Editing a minibinder against a bacterial nitroreductase domain

The target is a bacterial nitroreductase domain-containing protein.

Target sequence: MNNEFIELIKTRHSVRSFSDEPIPADVLKTIAETAVYAPSAMNRQCWHFTVMTNRDEMAALAEALKKAGGLDERYCFYRPAALIIASADRDVAMGRDDCACALENIFLAAHALGVGSVWINQLRDFCDVPEVRALLHEYGVPDGHAVYGSAALGYAKKPPRITEKFTSNITYR

Starting binder sequence: RRRDFTRRERALLRDIIDDLEEAEDIASLDQVLDEFDESGYAGPVGRYARAYYRALRQRMEEEARR

Predicted complex (target, then binder):
């Protein structure tokens, strides 16, 4: 059985090549707002979403991650039009799961509006390195939060592609 | 000649090669490889993907010097 929403889920895919075209502010606001409609453990909503569109600030963050993680000298988040950082109170046990649900809303909403997206994971691993944490603080990530993931967003340069998914990973009892 | 990849392995390899080819510059290409390495792929899919990456990176480096 298919409908437009199910097809959206099936056609969403990671985009790693973005045009320089900015995402209009109202489009980006719509995408970001879907994050807070994800389920959270006991509806605690102990998350925070930091939306970045300034390319110099994103580049500064990428530079700090390069130093922290020994990443390639040219690390760049794939140069998106926007980066959305998902964080949650580190004292909330389900914060990582909550953020993952919220990021999936962001990916689906972006796709519905013709905006490409990809999961960026390096901030999760290095969010507590002092230089990285200082930038996260400056950009509005709460100090008591761990970063559990992020989304790079932008208009795709390449035609959409279909990736094969293995429905054999599903067992029906 | 022998088939070295299962159907599932061929699908995964096609996906990673498409990711590498989508990269428009060396920075993006290197980031794709970093993500691939974090995934922990070993064996023949991993070896093929890294060989493909090295060839593509070399081509991009030569083009950048022109």
């Amino acid at each position: 059985m298919n409908n437009e929403f199910i097809e959206l889920i099936k056609t969403r895919h990671s985009v790693r090549s973005f045009s320089d075209e900015p995402i209009p502010a109202d489009v980006l606001k719509t995408i970001a707002e879907t994050a807070v409609y994800a389920p959270s453990a006991m509806n605690r909503q102990c998350w925070h979403f930091t939306v970045m569109t300034n390319r110099d600030e994103m580049a500064a963050l990428a530079e700090a991650l390069k130093k922290a993680g020994g990443l390639d000298e040219r690390y760049c988040f794939y140069r998106p039009a926007a980066l959305i950082i998902a964080s949650a109170d580190r004292d909330v046990a389900m914060g990582r799961d909550d953020c993952a649900c919220a990021l999936e809303n962001i990916f689906l909403a972006a796709h519905a509006l013709g905006v490409g997206s990809v999961w960026i994971n390096q901030l999760r691993d290095f969010c507590d390195v002092p230089e990285v944490r200082a930038l996260l603080h400056e950009y509005g990530v709460p100090d008591g939060h761990a970063v559990y993931g992020s989304a790079a967003l932008g208009y795709a340069k390449k035609p959409p592609r279909i990736t094969e998914k293995f429905t054999s990973n599903i067992t029906y009892r | 000649r022998r088939r070295d990849f299962t159907r599932r392995e061929r699908a995964l390899l096609r996906d990673i090669i498409d990711d590498l080819e989508e990269a428009e510059d060396i920075a993006s290409l290197d980031q794709v490889l970093d993500e691939f390495d974090e995934s922990g792929y070993a064996g023949p899919v991993g070896r093929y993907a890294r060989a493909y990456y090295r060839a593509l990176r070399q081509r991009m480096e030569e083009e950048a010097r022109r």

All structures and binding effects described here are predicted by computation, and none is a laboratory measurement.

Round 1. The E22M/E38M variant is predicted to bind more weakly than the running best, here the starting design. Binder E22, in helix 1, hydrogen-bonds to the backbone of target R16, while binder E38, in helix 2, sits near the like-charged target D125. Methionine removes both charges, perhaps losing more than it relieves, but the variant cannot be placed reliably, so neither edit can be singled out.

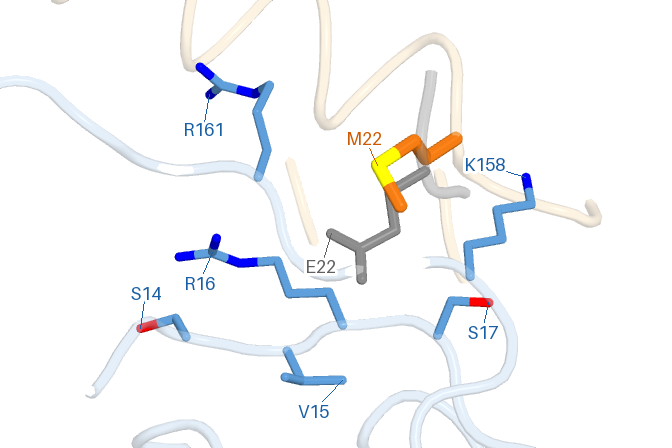
E22M, with the old side chain in gray, the new one in orange, and target residues including R16, S17 and K158 in blue. Only one of the repeated predictions is pictured each time, with dashes for its possible hydrogen bonds; only those that persist from model to model count as bonds in the text.

Round 2. Consider Q31H/E35Q. Relative to the running best, predicted affinity is lowered. In the binder's helix 2, Q31 hydrogen-bonds to the backbone of target F77, and E35 forms a salt bridge with target R16 and a hydrogen bond with Y78. Glutamine cannot keep that salt bridge, and histidine has a different reach. Either could matter, as the variant's placement is uncertain.

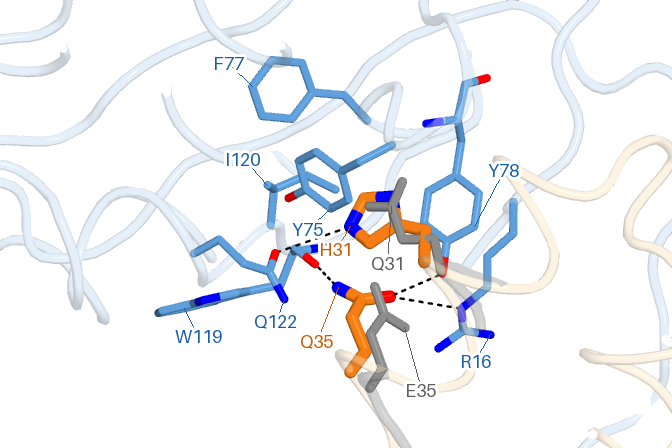
Q31H/E35Q with target R16, Y75, F77 and Y78.

Round 3. Flag on A11E: a large predicted loss of affinity. Binder A11, in helix 1, nestles against target E164 and F166. No dependable complex emerges, but glutamate plausibly crowds this spot and brings a negative charge up to another.

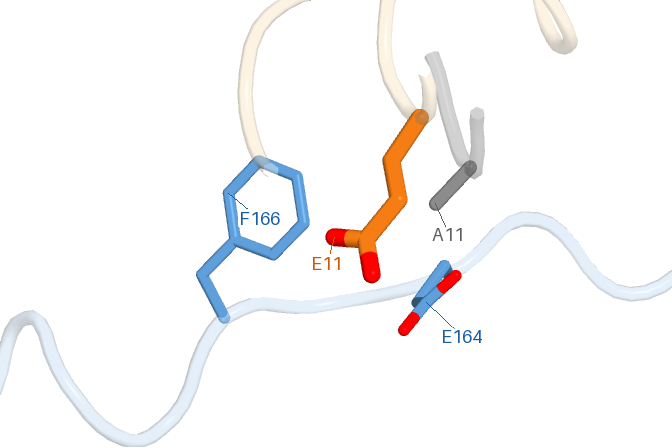
A11E with target E164 and F166.

Round 4. Given R8I, the model expects diminished binding. Binder R8, in helix 1, lies against target F166 and hydrogen-bonds to S168. Isoleucine is shorter and has no side-chain donor, so it probably cannot do both jobs, though its actual contacts are unresolved.

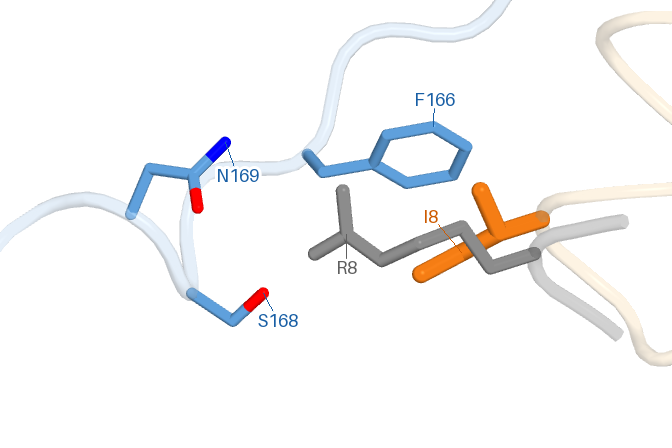
R8I with target F166, S168 and N169.

Round 5. Following A11D/E24F, predicted affinity falls sharply from the running best. Binder position 11 again receives an acid near target E164. Phenylalanine also removes the carboxylate with which binder loop residue E24 engages target S17 and K157. The variant has no trustworthy placement, and the edits cannot be separated. The starting design remains the running best.

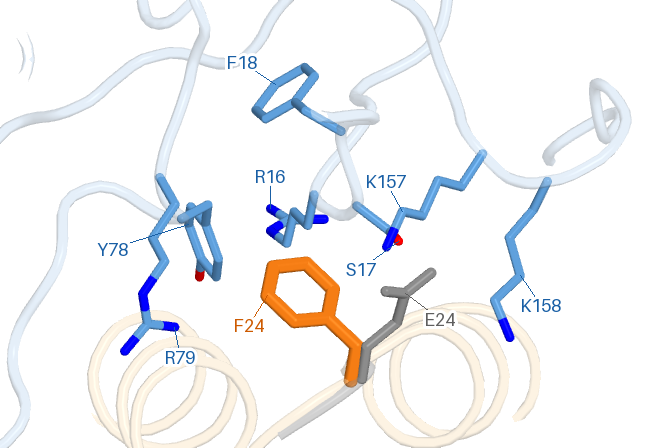
E24F, with the variant laid onto the earlier design's pose, near target S17, K157 and K158.

Round 6. The D34V variant is predicted to bind more tightly. Binder D34, in helix 2, only grazes target L71, whereas valine settles against L71, R74 and Q122. Binder E38 also gains a hydrogen bond to target Q122. A small nonpolar group likely suits this patch because it can be buried without stripping water from a charge. D34V is carried forward.

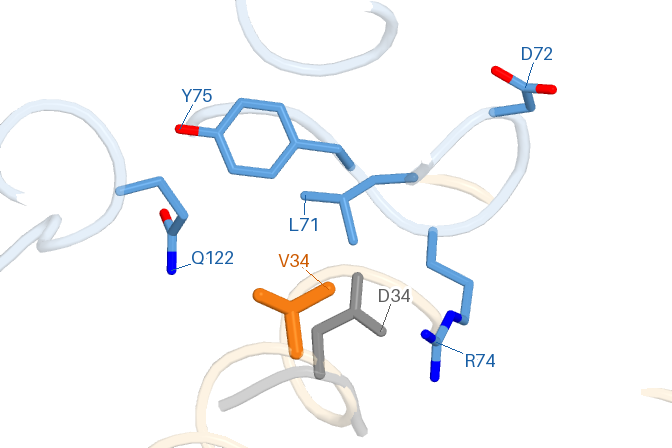
D34V with target L71, R74 and Q122.

Round 7. Consider R7A/D18L/D25S. Predicted affinity is neither appreciably raised nor lowered. The binder gives up salt bridges from R7 to target E164 and from D25 to target R79, while L18 rests against target R161 as D18 did. Those bridges may be worth little, although offsetting effects are possible. The edits are not kept.

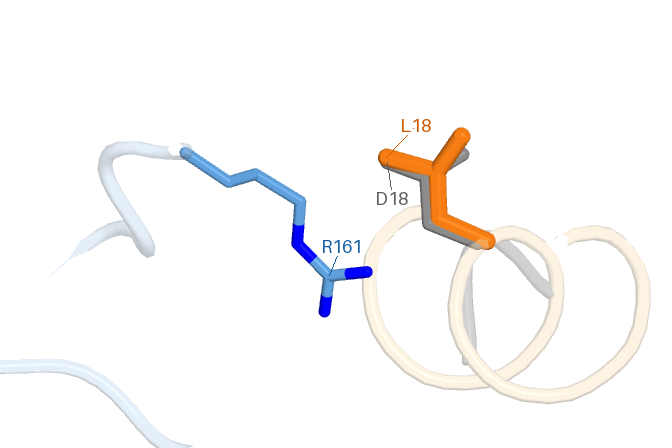
D18L with target R161.

Round 8. Flag on R3E: little predicted change in affinity. Binder position 3, in the N-terminal loop, makes no lasting target contact with either side chain, which probably explains why reversing its charge goes unnoticed. R3 stays.

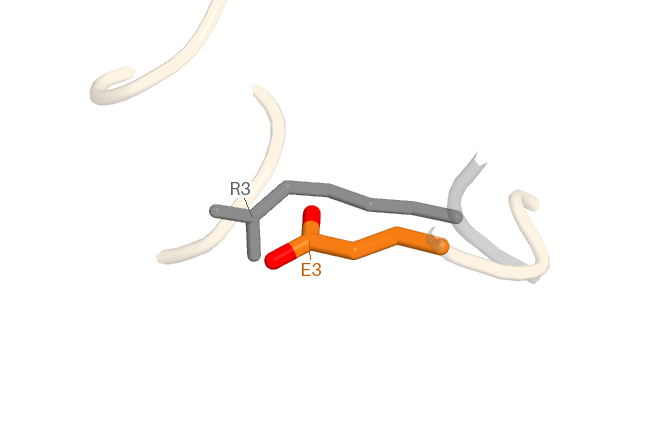
R3E, with no target residue close enough to be drawn.

Round 9. Given S28L/Q31N, the model expects improved binding. In the binder's helix 2, leucine extends position 28's contact from target Y78 to R79. In the running best, binder Q31 hydrogen-bonds to target Q122 and the backbones of R74 and C76. The shorter N31 instead bonds to the C76 and F77 backbones, with a further backbone hydrogen bond involving Y78. Added nonpolar contact and a better-placed amide could each contribute, and both edits are carried forward.

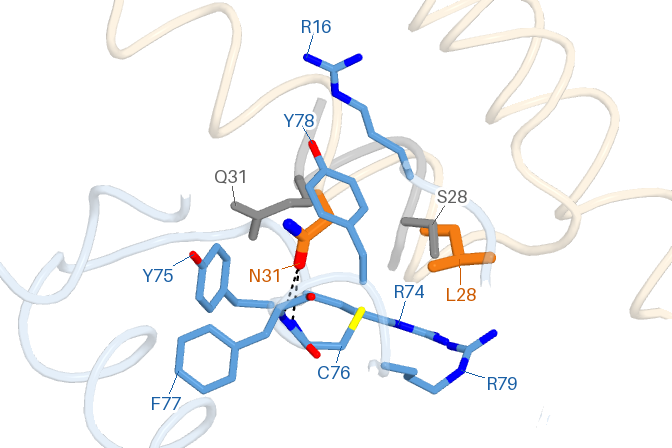
S28L/Q31N with target Y75, C76, F77, Y78 and R79.

Round 10. Following D25E, predicted affinity decreases. Both acids at this binder loop position form a salt bridge with target R79, but binder L28 loses contact with R79, and binder E24 shifts from target K157 toward K158. Since serine was tolerated in round 7, the trouble may be the longer side chain disturbing its neighbors. D25 stays.

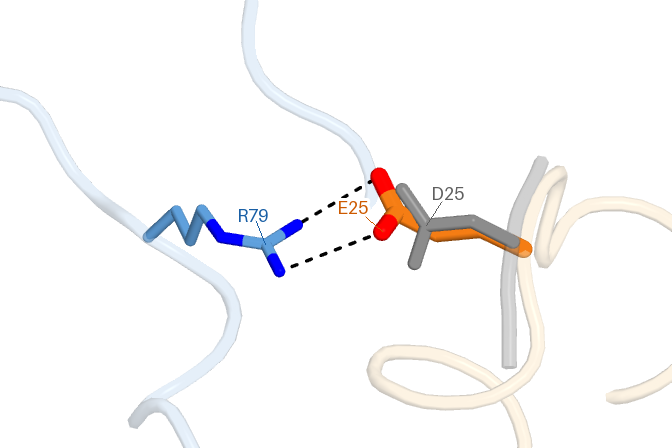
D25E with target R79.

Round 11. The D30Y variant and the running best are predicted to bind about equally. Binder D30, in helix 2, touches target E73 and hydrogen-bonds to the R74 backbone. Tyrosine spreads across target L71, D72, R74 and Y75 and bonds to the D72 backbone. Binder N31, L33 and V34 lose contacts, however, which may cancel the gain. The edit is dropped.

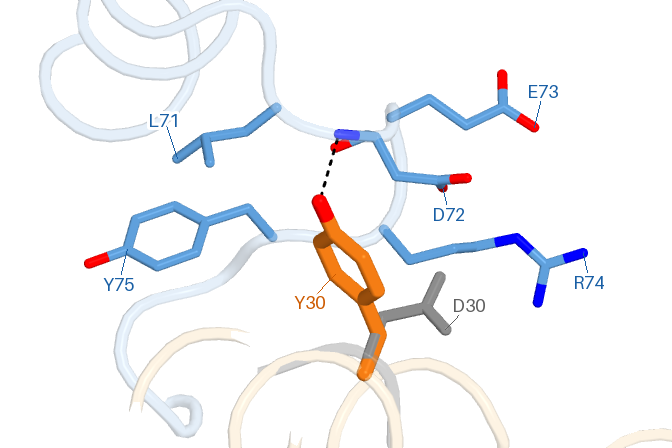
D30Y with target L71, D72, E73, R74 and Y75.

Round 12. Consider V34L. Relative to the running best, predicted affinity is lowered. Leucine keeps valine's contacts with target L71, Y75 and Q122 but loses E73, and binder D30 loses its hydrogen bond to the target R74 backbone. The extra bulk may nudge this target loop away, suggesting that size matters alongside hydrophobicity. V34 stays.

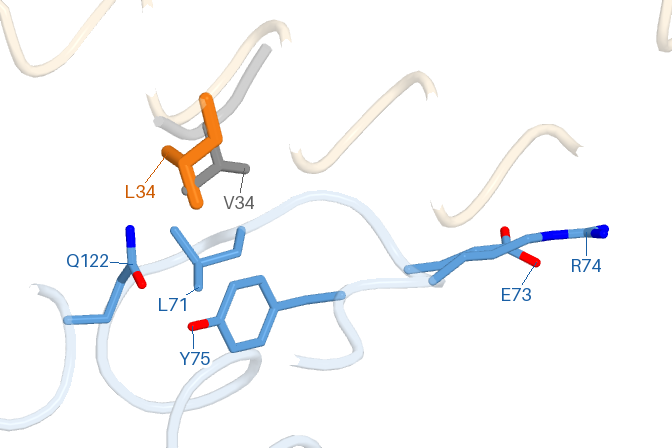
V34L with target L71, E73, Y75 and Q122.

Round 13. Flag on D30V: a predicted gain in affinity. Valine gives up the hydrogen bond to the target R74 backbone and lies against D72, R74 and Y75, while binder N31 gains contact with target F77. It plausibly helps by removing an acid near target D72 and E73 without adding tyrosine's bulk. D30V is carried forward.

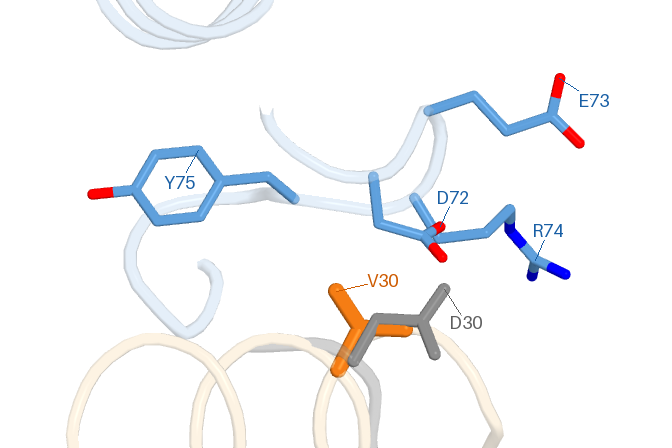
D30V with target D72, E73, R74 and Y75.

Round 14. Given E22Y/V30F, the model expects greatly diminished binding. Binder E22, by now in a salt bridge with target R161, trades it for tyrosine hydrogen bonds to the target K158 and P159 backbones. Binder F30 reaches target L71 but leaves R74, and binder N31 loses contact with target C76. The missing charge, the larger ring or both could be responsible. Neither edit is kept.

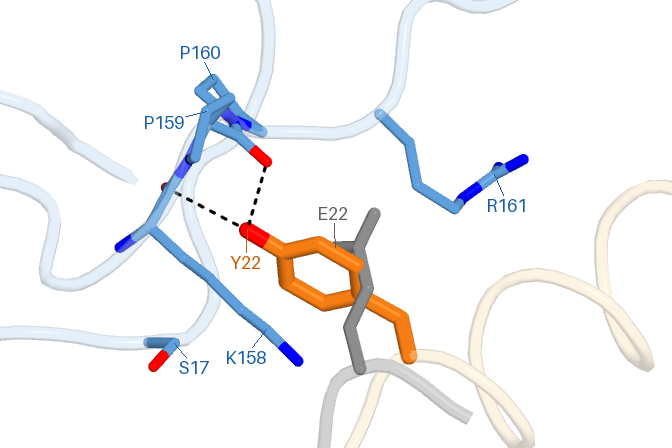
E22Y with target S17, K158, P159 and R161.

Round 15. Following F5L/D18R/A64E, predicted affinity increases. Binder position 5 stays clear of the target. Binder R18 still lies against target R161, though without the salt bridge D18 had acquired. Binder E64, in helix 3, forms a new salt bridge with target R74 where alanine made no steady contact, and binder D15 gains a hydrogen bond to the target E164 backbone. The new bridge is an appealing explanation, but no variant isolates it. All three edits are carried forward.

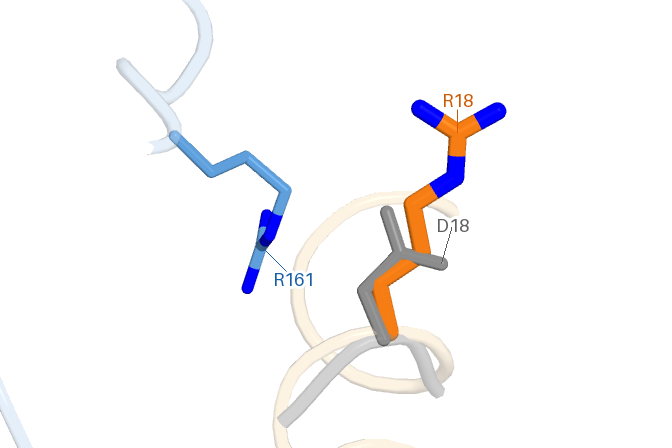
D18R with target R161.

Round 16. The N31F variant is predicted to bind much more weakly. Phenylalanine still touches target Y75, F77 and Y78 and reaches I120, but the hydrogen bonds from binder position 31 disappear, as does the one between binder V32 and target Y78. Despite its aromatic surroundings, this site seems to need a small amide that can satisfy the target's backbone. N31 stays.

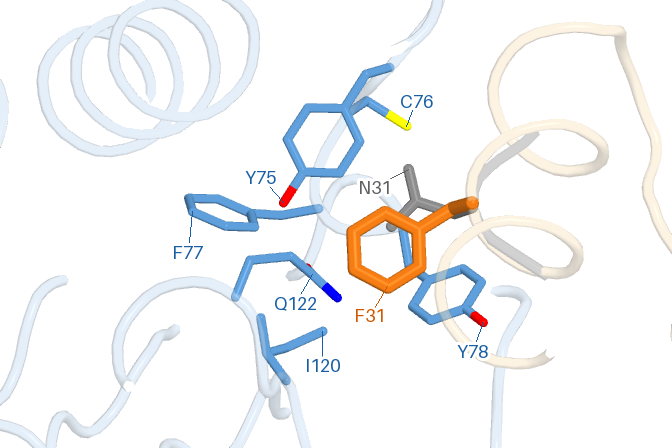
N31F with target Y75, C76, F77, Y78 and I120.

Round 17. Consider R7Y/Y41F. Predicted affinity is essentially unchanged. Binder R7 no longer holds a steady target contact, and tyrosine adds a hydrogen bond to target E164. Binder loop position 41 stays off the interface. As in round 7, a bond from position 7 seems to count for little, and the edits are dropped.

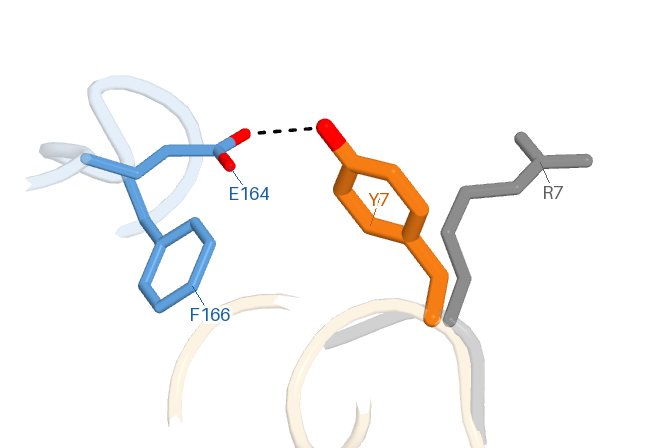
R7Y with target E164 and F166.

Round 18. Flag on A27G: no clear shift in predicted affinity. The methyl group of binder A27, in helix 2, touches target R74 and C76, which glycine only skims. Binder V34 picks up target L71, so the methyl may be dispensable or its loss compensated. A27 stays.

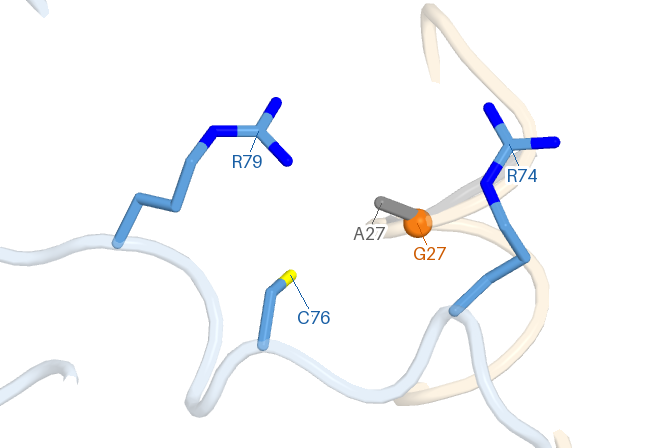
A27G with target R74, C76 and R79.

The overall best is the round 15 design, carrying F5L/D18R/S28L/D30V/Q31N/V34 in place of the starting residues, together with A64E. Its modelled interface is confident, and it is predicted to bind far better than the start.

Final binder sequence: RRRDLTRRERALLRDIIRDLEEAEDIALLVNVLVEFDESGYAGPVGRYARAYYRALRQRMEEEERR

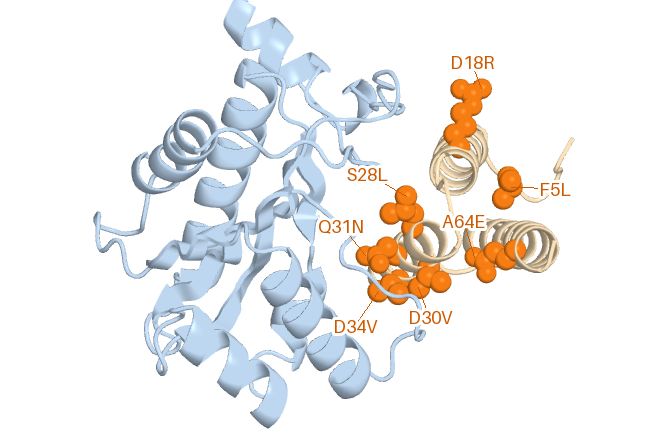
The whole final complex, with the target in pale blue, the binder in pale orange and the side chains that differ from the start as orange spheres.

The predictions favor a binder whose helix 2 fits closely along the target stretch from L71 to R79. Binder positions 30 and 34 favor compact, nonpolar valine, and position 31 a short amide that bonds to the target backbone. Leucine at 28 and an acid at 64, facing target R74, belong to improved combinations but are untested alone.

In the binder's helix 1, the predictions favor keeping arginine at 8 and a small, uncharged residue at 11, both against target F166. Binder acids D15, D19, E22, E24 and E35 pair with target R16, K157 and R161 and look worth retaining, although D15 and D19 were never edited and the others changed only in combinations. Binder positions 3, 7, 27 and 41 appear tolerant of the changes tried. The predictions argue against an acid at binder position 11, a longer acid at 25, phenylalanine at 31 and extra bulk at 34.